The starting design was a 94-residue helical minibinder that lay with its second and third helices against a tRNA-specific adenosine deaminase from Alphaproteobacteria.

Target sequence: MLLAIEEAKLASKNGEVPVGAVTVYNSNVIAKSGNLMVKYSDPLMHAEMIVLKRSSEILANMGLSIRHEKLDIYVTLEPCAMCAQAISLCRIANLYYGADDPKSGGVKYGSKVFEHSTCHHKPNVFSGIEKEKSKELLQKFFKKLRNSNI

Starting binder: GERSRAVDIAFRAVIKAAKALIKKVKRSKKASDEMLEAMQQTVIQMYLIYYDPNATPKQRKTLKKFIKILAALIKKVRAELDDDDDDDRRRRRR

Folding the sequences together gives this model.
């Protein structure tokens, strides 16, 4: 989780929402990123989506397939519905997330993607990991945005 | 800066390790799980540098070249390990 928080801090410095993600294969970090939505003008460039896509390529070049390997993903904020479904499609073994997202989340709140009958692969979910650090980054970022709009 | 220097140190170390590993694998008469794991670990480390914001375009180009070489060797070593596990153990232990 600490590496994901570092990616969130870097995302904040670049004007991105401070969300960071890390994928782990066999105790090795294989991909890490923050949000890149502003950089690429692409609302789909969530930290989770970036690391999942990179992990798929990296594992392919290792002679492996992401759907056959038991990866873990760490993310600083509760995944939205899009990212929760992507996590299921990649057959992620364990999802660790920090702060809850009652407004836009898709795991504990919102659509609760892993509870759907059409969600064929459900990760083990662990929430609240370093959540106070993740919350602080988000609160500071949105406070800064409100002040800059005055 | 300090981050660019850290990336350059990691880059030089992984390229040195990759060159030695590629040479060892190409000289070897028999594939091993240790060779496979070492190449896979090297690919992981190369991608961590490749996606670092402080990596230069020249470093990324070099890493991509070695990743291609390692991916091809990984495919070959996996195929040899599969063949050896099936039949060759009985034939080679004379």

On helix 2, Gln40, Val43 and Ile44 gathered around the target's Met62, with Gln40 hydrogen bonding to its backbone. Ile44 and Leu48 reached a target strand at Ile30 and Val29, respectively. Tyr47 and Tyr51 faced the target helix bearing Arg54, Glu57, Ile58 and Asn61. From helix 3, Ile67 and Ala71 met the target's Asn61, Ile74 its Met62, and Arg78 its loop residue Gly63.

All structures and outcomes here were computed, and no affinity was measured. Each variant was compared with the parent sequence, meaning the best design up to that point.

Carrying Gln41→Glu/Ile44→Tyr/Tyr51→Asp, the binder was predicted to be weaker than the parent sequence. On helix 2, Tyr44 gained a hydrogen bond to the backbone of target Val29 but gave up packing on Ile30 and Met62. Asp51 formed a salt bridge with target Arg54, Glu41 had no lasting contact, and neither position 47 nor 51 held the target's Glu57 any longer. The new polar contacts apparently did not repay what was lost.

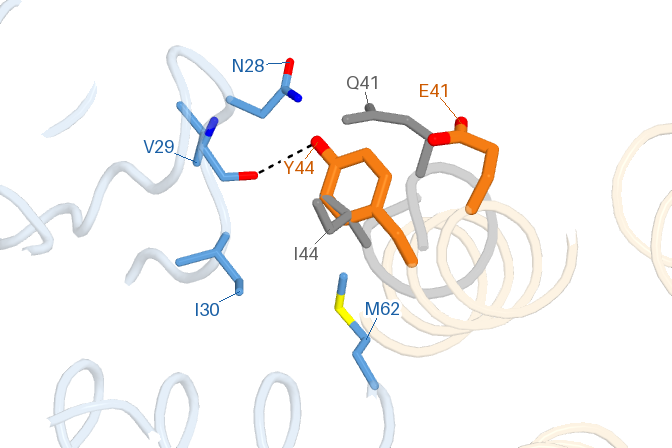
Ile44→Tyr and Gln41→Glu near target Asn28, Val29, Ile30 and Met62, with old side chains gray, new ones orange and target residues blue. Only one of the repeated predictions is pictured each time, with dashes for its possible hydrogen bonds; only those that persist from model to model count as bonds in the text.

Tyr47→Trp/Ile67→Met/Arg78→Gln came back with much lower predicted affinity. Tyr47 had hydrogen bonded to target Glu57 and Asn61 while resting on Ile58, and the other two residues had held Asn61 and Gly63. The variant could not be placed reliably, so crowding by the larger ring was only one possible explanation.

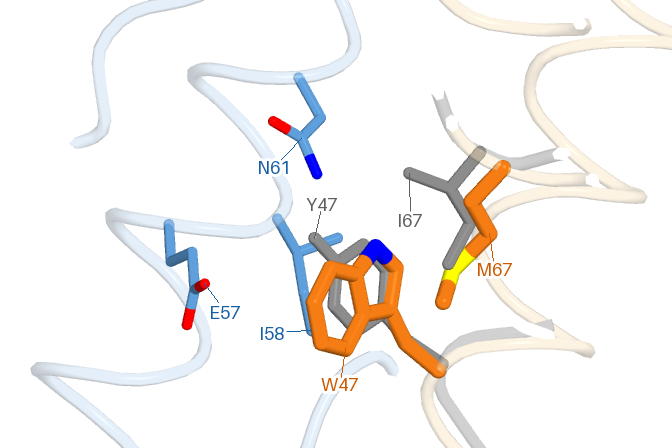
Tyr47→Trp and Ile67→Met beside target Glu57, Ile58 and Asn61.

As for Leu48→Pro/Ile74→Ala, the model had it binding far more loosely. No dependable pose emerged. Proline lacks the backbone NH that a helix needs and may have distorted helix 2, while alanine removed most of a side chain that had touched target Met62.

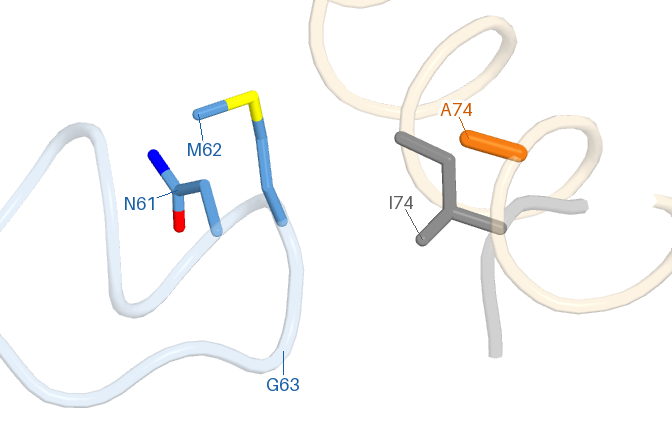
Ile74→Ala with target Asn61, Met62 and Gly63.

For predicted binding, Tyr51→Trp/Ile74→Leu was harmful. Trp51 still lay against target Arg54 but lost the hydrogen bond to Glu57, and Leu74 stayed on Met62. The binder's Arg78 moved from target Gly63 to the Met62 backbone, where Gln40 lost its hydrogen bond, and Gln41 gained one to target Asn28. Even mutations that preserved their local packing could evidently disturb the surrounding polar contacts.

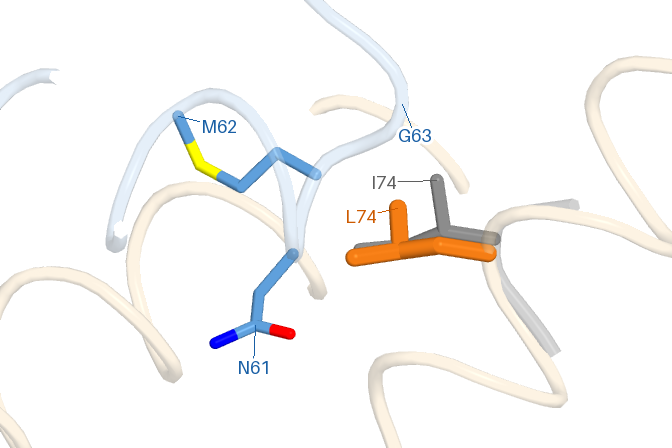
Ile74→Leu alongside target Asn61, Met62 and Gly63.

After Tyr47→Gln/Ile67→Leu, the computed affinity was much lower. Both original residues had contacted target Asn61, and the variant's position on the target was too uncertain to interpret. Glutamine can hydrogen bond but offers no flat ring to lay over target Ile58, which may have mattered, although position 67 changed too.

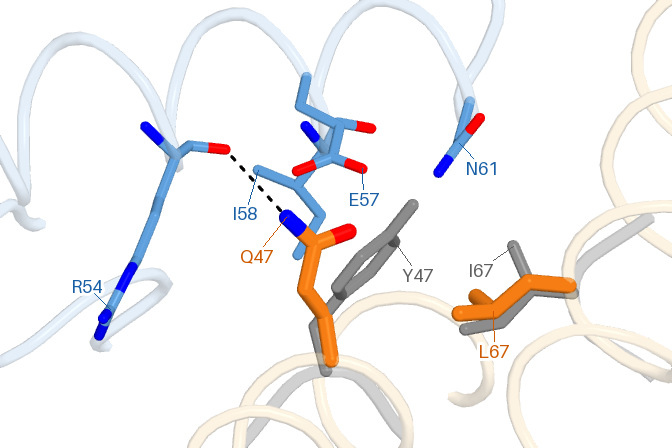
Tyr47→Gln and Ile67→Leu facing target Arg54, Glu57, Ile58 and Asn61.

The Ile44→Trp/Leu48→Glu/Tyr51→Gln variant was expected to be less able to bind. Trp44 kept the contacts with target Ile30 and Met62 and added Tyr25 and Asn28. However, Glu48 lost hold of target Val29, Gln51 left Arg54 and Glu57 and merely grazed other residues, and Tyr47 stopped packing on Glu57. Broader coverage at one spot seemed unable to offset those losses farther along helix 2.

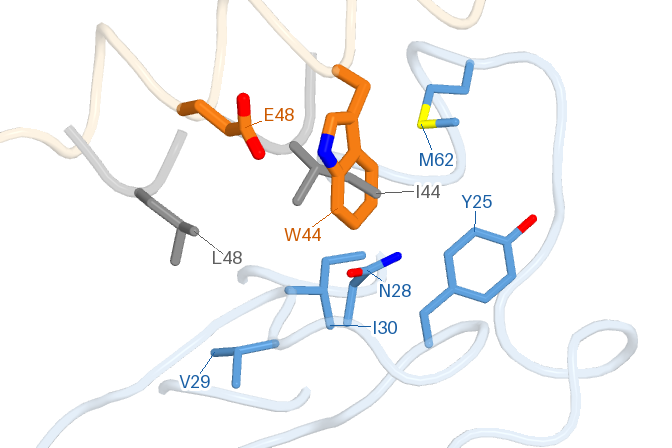
Ile44→Trp and Leu48→Glu with target Tyr25, Asn28, Val29, Ile30 and Met62.

With Gln40→Glu/Leu48→Ala, the binder was probably weaker, going by the prediction. Glu40 still touched target Met62 but lost the backbone hydrogen bond, as would be expected if the partner was a carbonyl, to which a carboxylate cannot donate. Ala48 no longer reached target Val29. Arg78 picked up contacts with target Met62 and Leu64, but Ile44, Tyr47 and Ile67 each lost one.

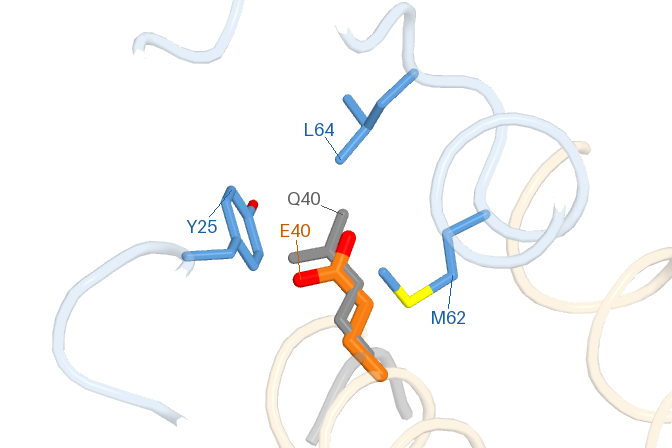
Gln40→Glu near target Tyr25, Met62 and Leu64.

Ile44→Leu/Leu48→Met/Ala71→Gln registered as roughly flat in predicted affinity, so the parent sequence stayed. Leu44 traded target Met62 for Asn28 while keeping Ile30, Met48 shifted from Val29 to Ile30, and Gln71 sat against Asn61 as alanine had. The target strand seemed to accept some rearrangement among medium-sized hydrophobic side chains.

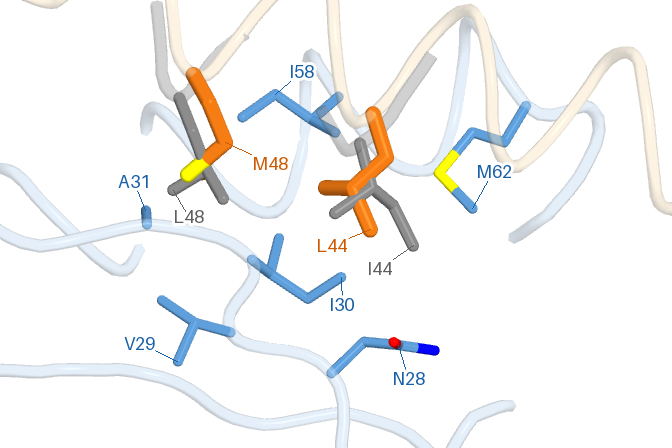
Ile44→Leu and Leu48→Met with target Asn28, Val29, Ile30, Ala31, Ile58 and Met62.

In the case of Met46→Leu/Arg78→Lys, the modelled binding was tighter, and this became the parent sequence. Position 46, on helix 2, had no steady target contact before or after. Lys78, on helix 3, touched target Gly63 and hydrogen bonded to its backbone just as arginine had. The contacts therefore did not explain the gain, and neither mutation could be credited alone.

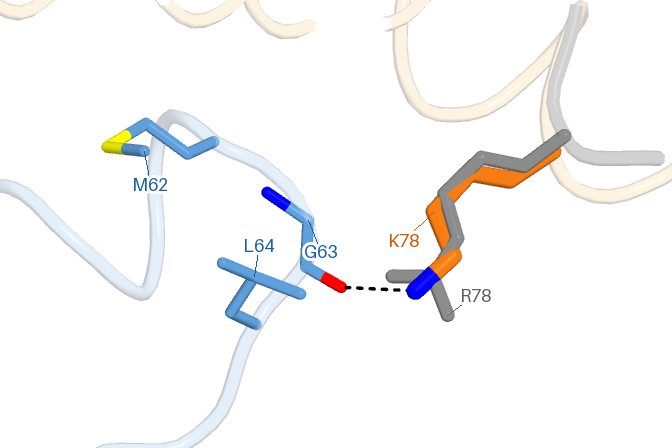
Arg78→Lys beside target Met62, Gly63 and Leu64.

Lys26→Arg/Ser28→Ala was essentially inconsequential for predicted binding and was not kept. These positions, in helix 1 and the following loop, stayed clear of the target in both versions, so conservative mutations there had little to act on.

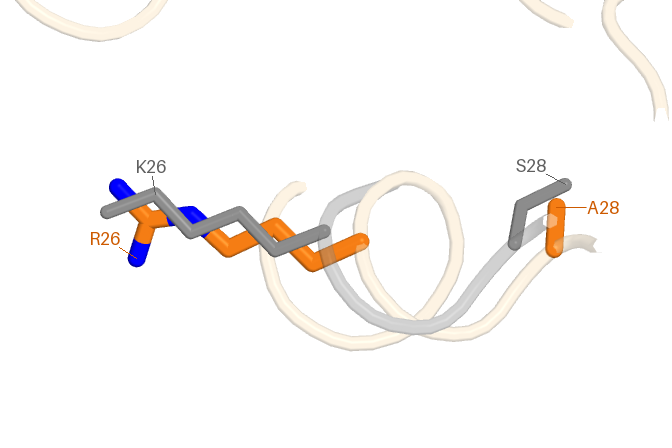
Lys26→Arg and Ser28→Ala, with no target residue near enough to draw.

Following Ile9→Arg/Gln41→Met/Tyr47→Phe, the predicted affinity was higher, and all three mutations were carried forward. Arg9, on helix 1, made no steady target contact, like the isoleucine before it. Met41 settled against target Asn28, which glutamine had only brushed. Phe47 gave up the hydrogen bonds to target Glu57 and Asn61 but packed against both, along with Ile58. Those bonds were thus dispensable in this combination, perhaps because burying a hydroxyl costs about as much in lost hydration as its bonds return.

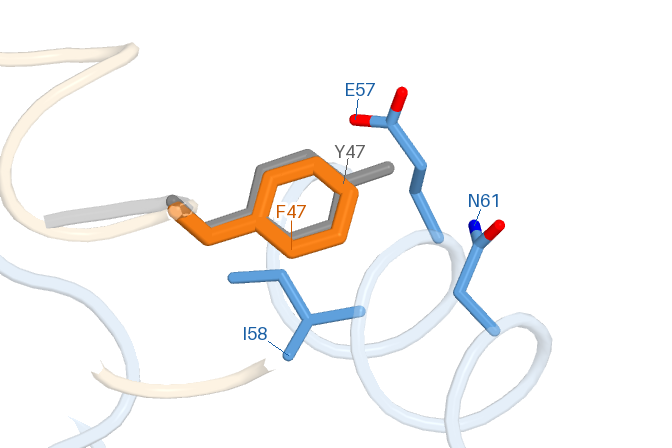
Tyr47→Phe against target Glu57, Ile58 and Asn61.

The Phe47→His/Tyr51→Asp variant was predicted to leave the binder far less able to bind. His47 kept touching target Glu57 and Ile58 and hydrogen bonded to Asn61. Asp51 formed a salt bridge with target Arg54 but lost the bond to Glu57. Plausibly, the smaller, more polar side chains covered this helix less well, and aspartate also brought a negative charge near Glu57.

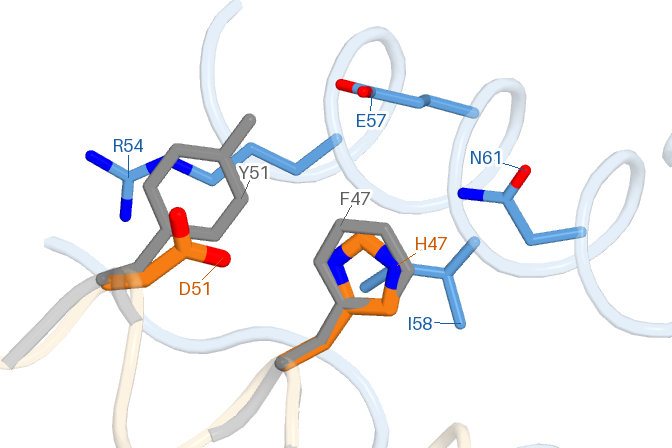
Phe47→His and Tyr51→Asp opposite target Arg54, Glu57, Ile58 and Asn61.

Carrying Ile22→Val/Gln40→Arg/Val43→Ile, the binder was modelled as about the same as the parent sequence, which was retained. Arg40 preserved the packing and backbone hydrogen bond at target Met62 and extended to Leu64. Ile43 met target Asn61 and Met62 as valine had, and position 22 on helix 1 remained out of contact. Arginine, like glutamine, is a hydrogen bond donor, which probably let it fill the same role.

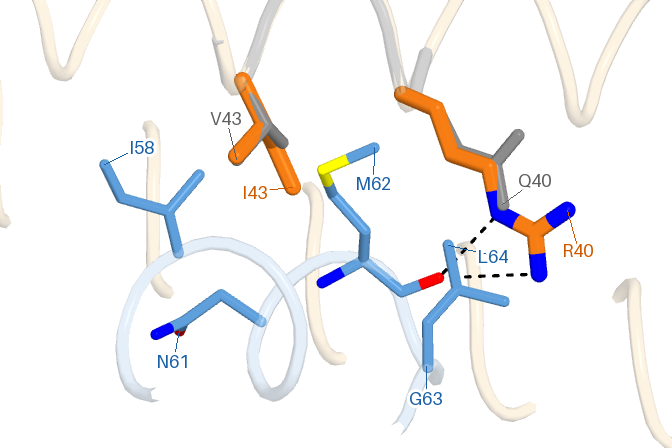
Gln40→Arg and Val43→Ile with target Ile58, Asn61, Met62, Gly63 and Leu64.

The predicted affinity for Asp33→Glu/Gln40→Arg came out about level, and the parent sequence again stood. Position 33, on helix 2, had no lasting contact either way. Arg40 once more held the target's Met62 backbone and reached Leu64, while Val43 lost touch with target Asn61. In two different combinations, the extra reach had brought no net benefit.

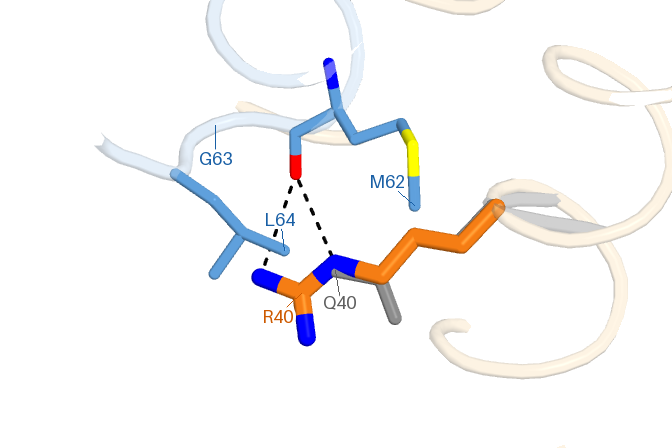
Gln40→Arg next to target Met62, Gly63 and Leu64.

As for Phe47→Tyr/Tyr51→Arg/Lys78→Glu, the prediction was much looser binding. There was no trustworthy pose to inspect. Arg51 would have put a positive charge where tyrosine had rested on target Arg54, and Glu78 could not have donated a hydrogen bond to the Gly63 backbone. Either might have outweighed the return to tyrosine at 47.

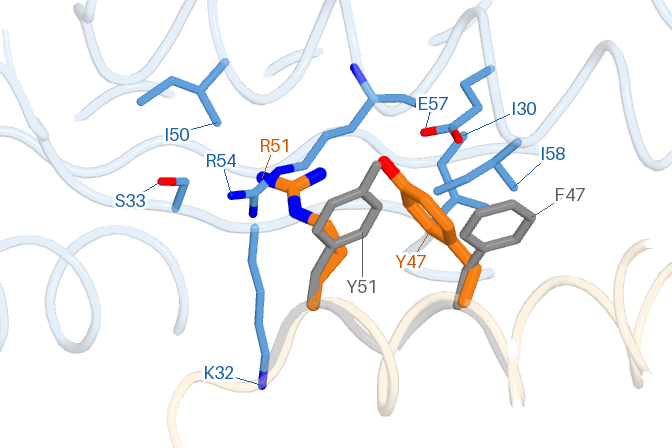
Phe47→Tyr and Tyr51→Arg, laid onto the earlier design's pose, with target Ile30, Lys32, Ser33, Ile50, Arg54, Glu57 and Ile58.

In the computed comparison, Phe47→Ser/Leu70→Ala was detrimental to binding. Ser47 retained contact with target Ile58 but not Glu57 or Asn61, consistent with a gap left by the ring. Position 70, on helix 3, had no steady target contact, though shortening it could have loosened the binder's own packing.

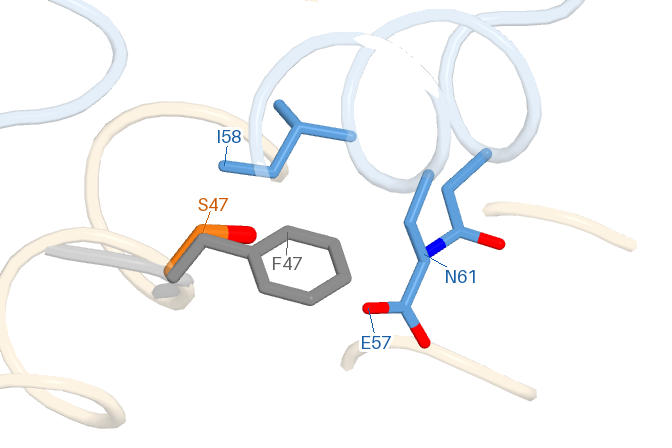
Phe47→Ser with target Glu57, Ile58 and Asn61.

After Arg3→Lys/Gln40→Ile, the expected affinity was far lower. On helix 1, Arg3 had sat near the like-charged target Lys13, whereas Lys3 just skimmed Leu10. Ile40 still touched target Met62 but could not hydrogen bond through its side chain. Ile44 slid from target Met62 to Tyr25, Val43 lost Asn61 and Phe47 lost Glu57, suggesting that the bond at position 40 had helped seat helix 2.

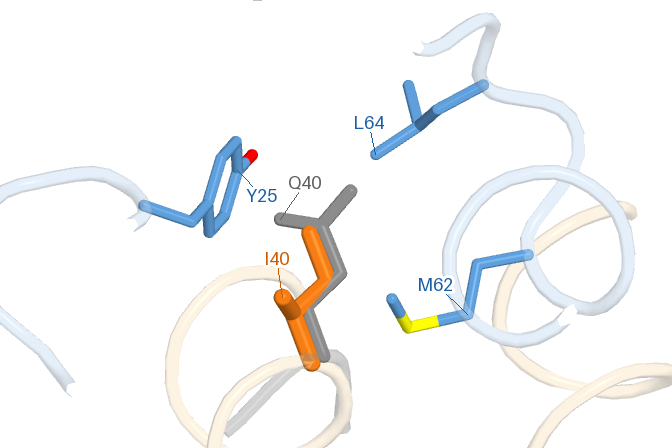
Gln40→Ile close to target Tyr25, Met62 and Leu64.

The Phe47→Tyr/Lys78→Arg variant was thought, from the model, to bind less well. Both mutations restored starting residues. Tyr47 regained its hydrogen bonds to target Glu57 and Asn61, and Arg78 added packing on Gly63 to the backbone bond that lysine had made. These added contacts did not account for the decline, but the result suggested that at least one of Phe47 and Lys78 had contributed to the earlier gains.

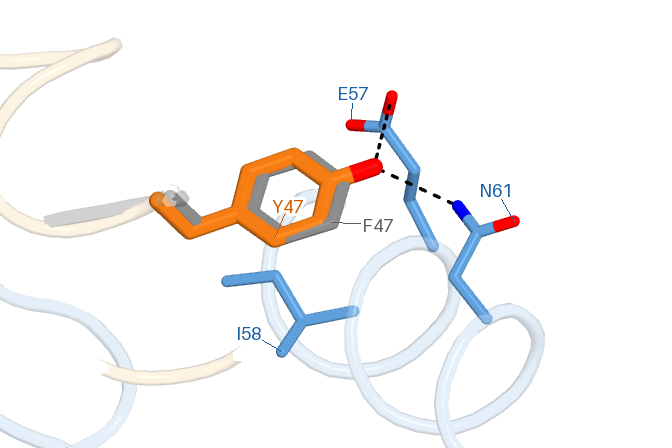
Phe47→Tyr beside target Glu57, Ile58 and Asn61.

The best design overall carried Ile9→Arg/Gln41→Met/Met46→Leu/Tyr47→Phe/Arg78→Lys. It was predicted to bind far better than the starting design, with a confidently modelled interface.

Final binder: GERSRAVDRAFRAVIKAAKALIKKVKRSKKASDEMLEAMQMTVIQLFLIYYDPNATPKQRKTLKKFIKILAALIKKVKAELDDDDDDDRRRRRR

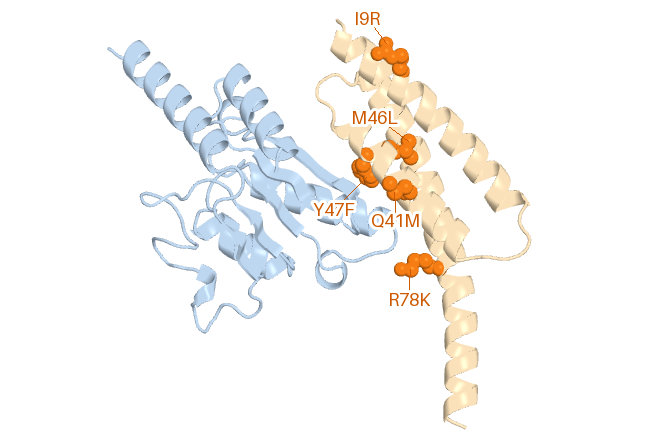
The whole final complex, with the target pale blue, the binder pale orange and side chains that differ from the start as orange spheres.

Since mutations always came in groups, the preferences at single positions remained inferences. On the target helix, the predictions favored two aromatic rings from the binder: phenylalanine at 47 across Glu57, Ile58 and Asn61, and tyrosine at 51, resting on Arg54 and hydrogen bonding to Glu57. Every variant that replaced Tyr51 fared worse, as did those with tryptophan, histidine, glutamine or serine at 47.

Around the target's Met62 and Gly63, the predictions favored hydrogen bond donors able to reach the backbone, glutamine or arginine at binder position 40 and lysine at 78. These flanked the compact nonpolar residues Val43, Ile44 and Ile74, while Ile67 and Ala71 met target Asn61. Toward the target's strands, they favored methionine at 41 and medium-sized hydrophobic side chains at 44 and 48.

The predictions argued against acids at binder positions 40, 48, 51 and 78, isoleucine at 40, bulky aromatics at 44, and proline or alanine at 48. Extra hydrogen bonds or a salt bridge to target Arg54 did not rescue variants that gave up the well-fitted packing of the parent sequence.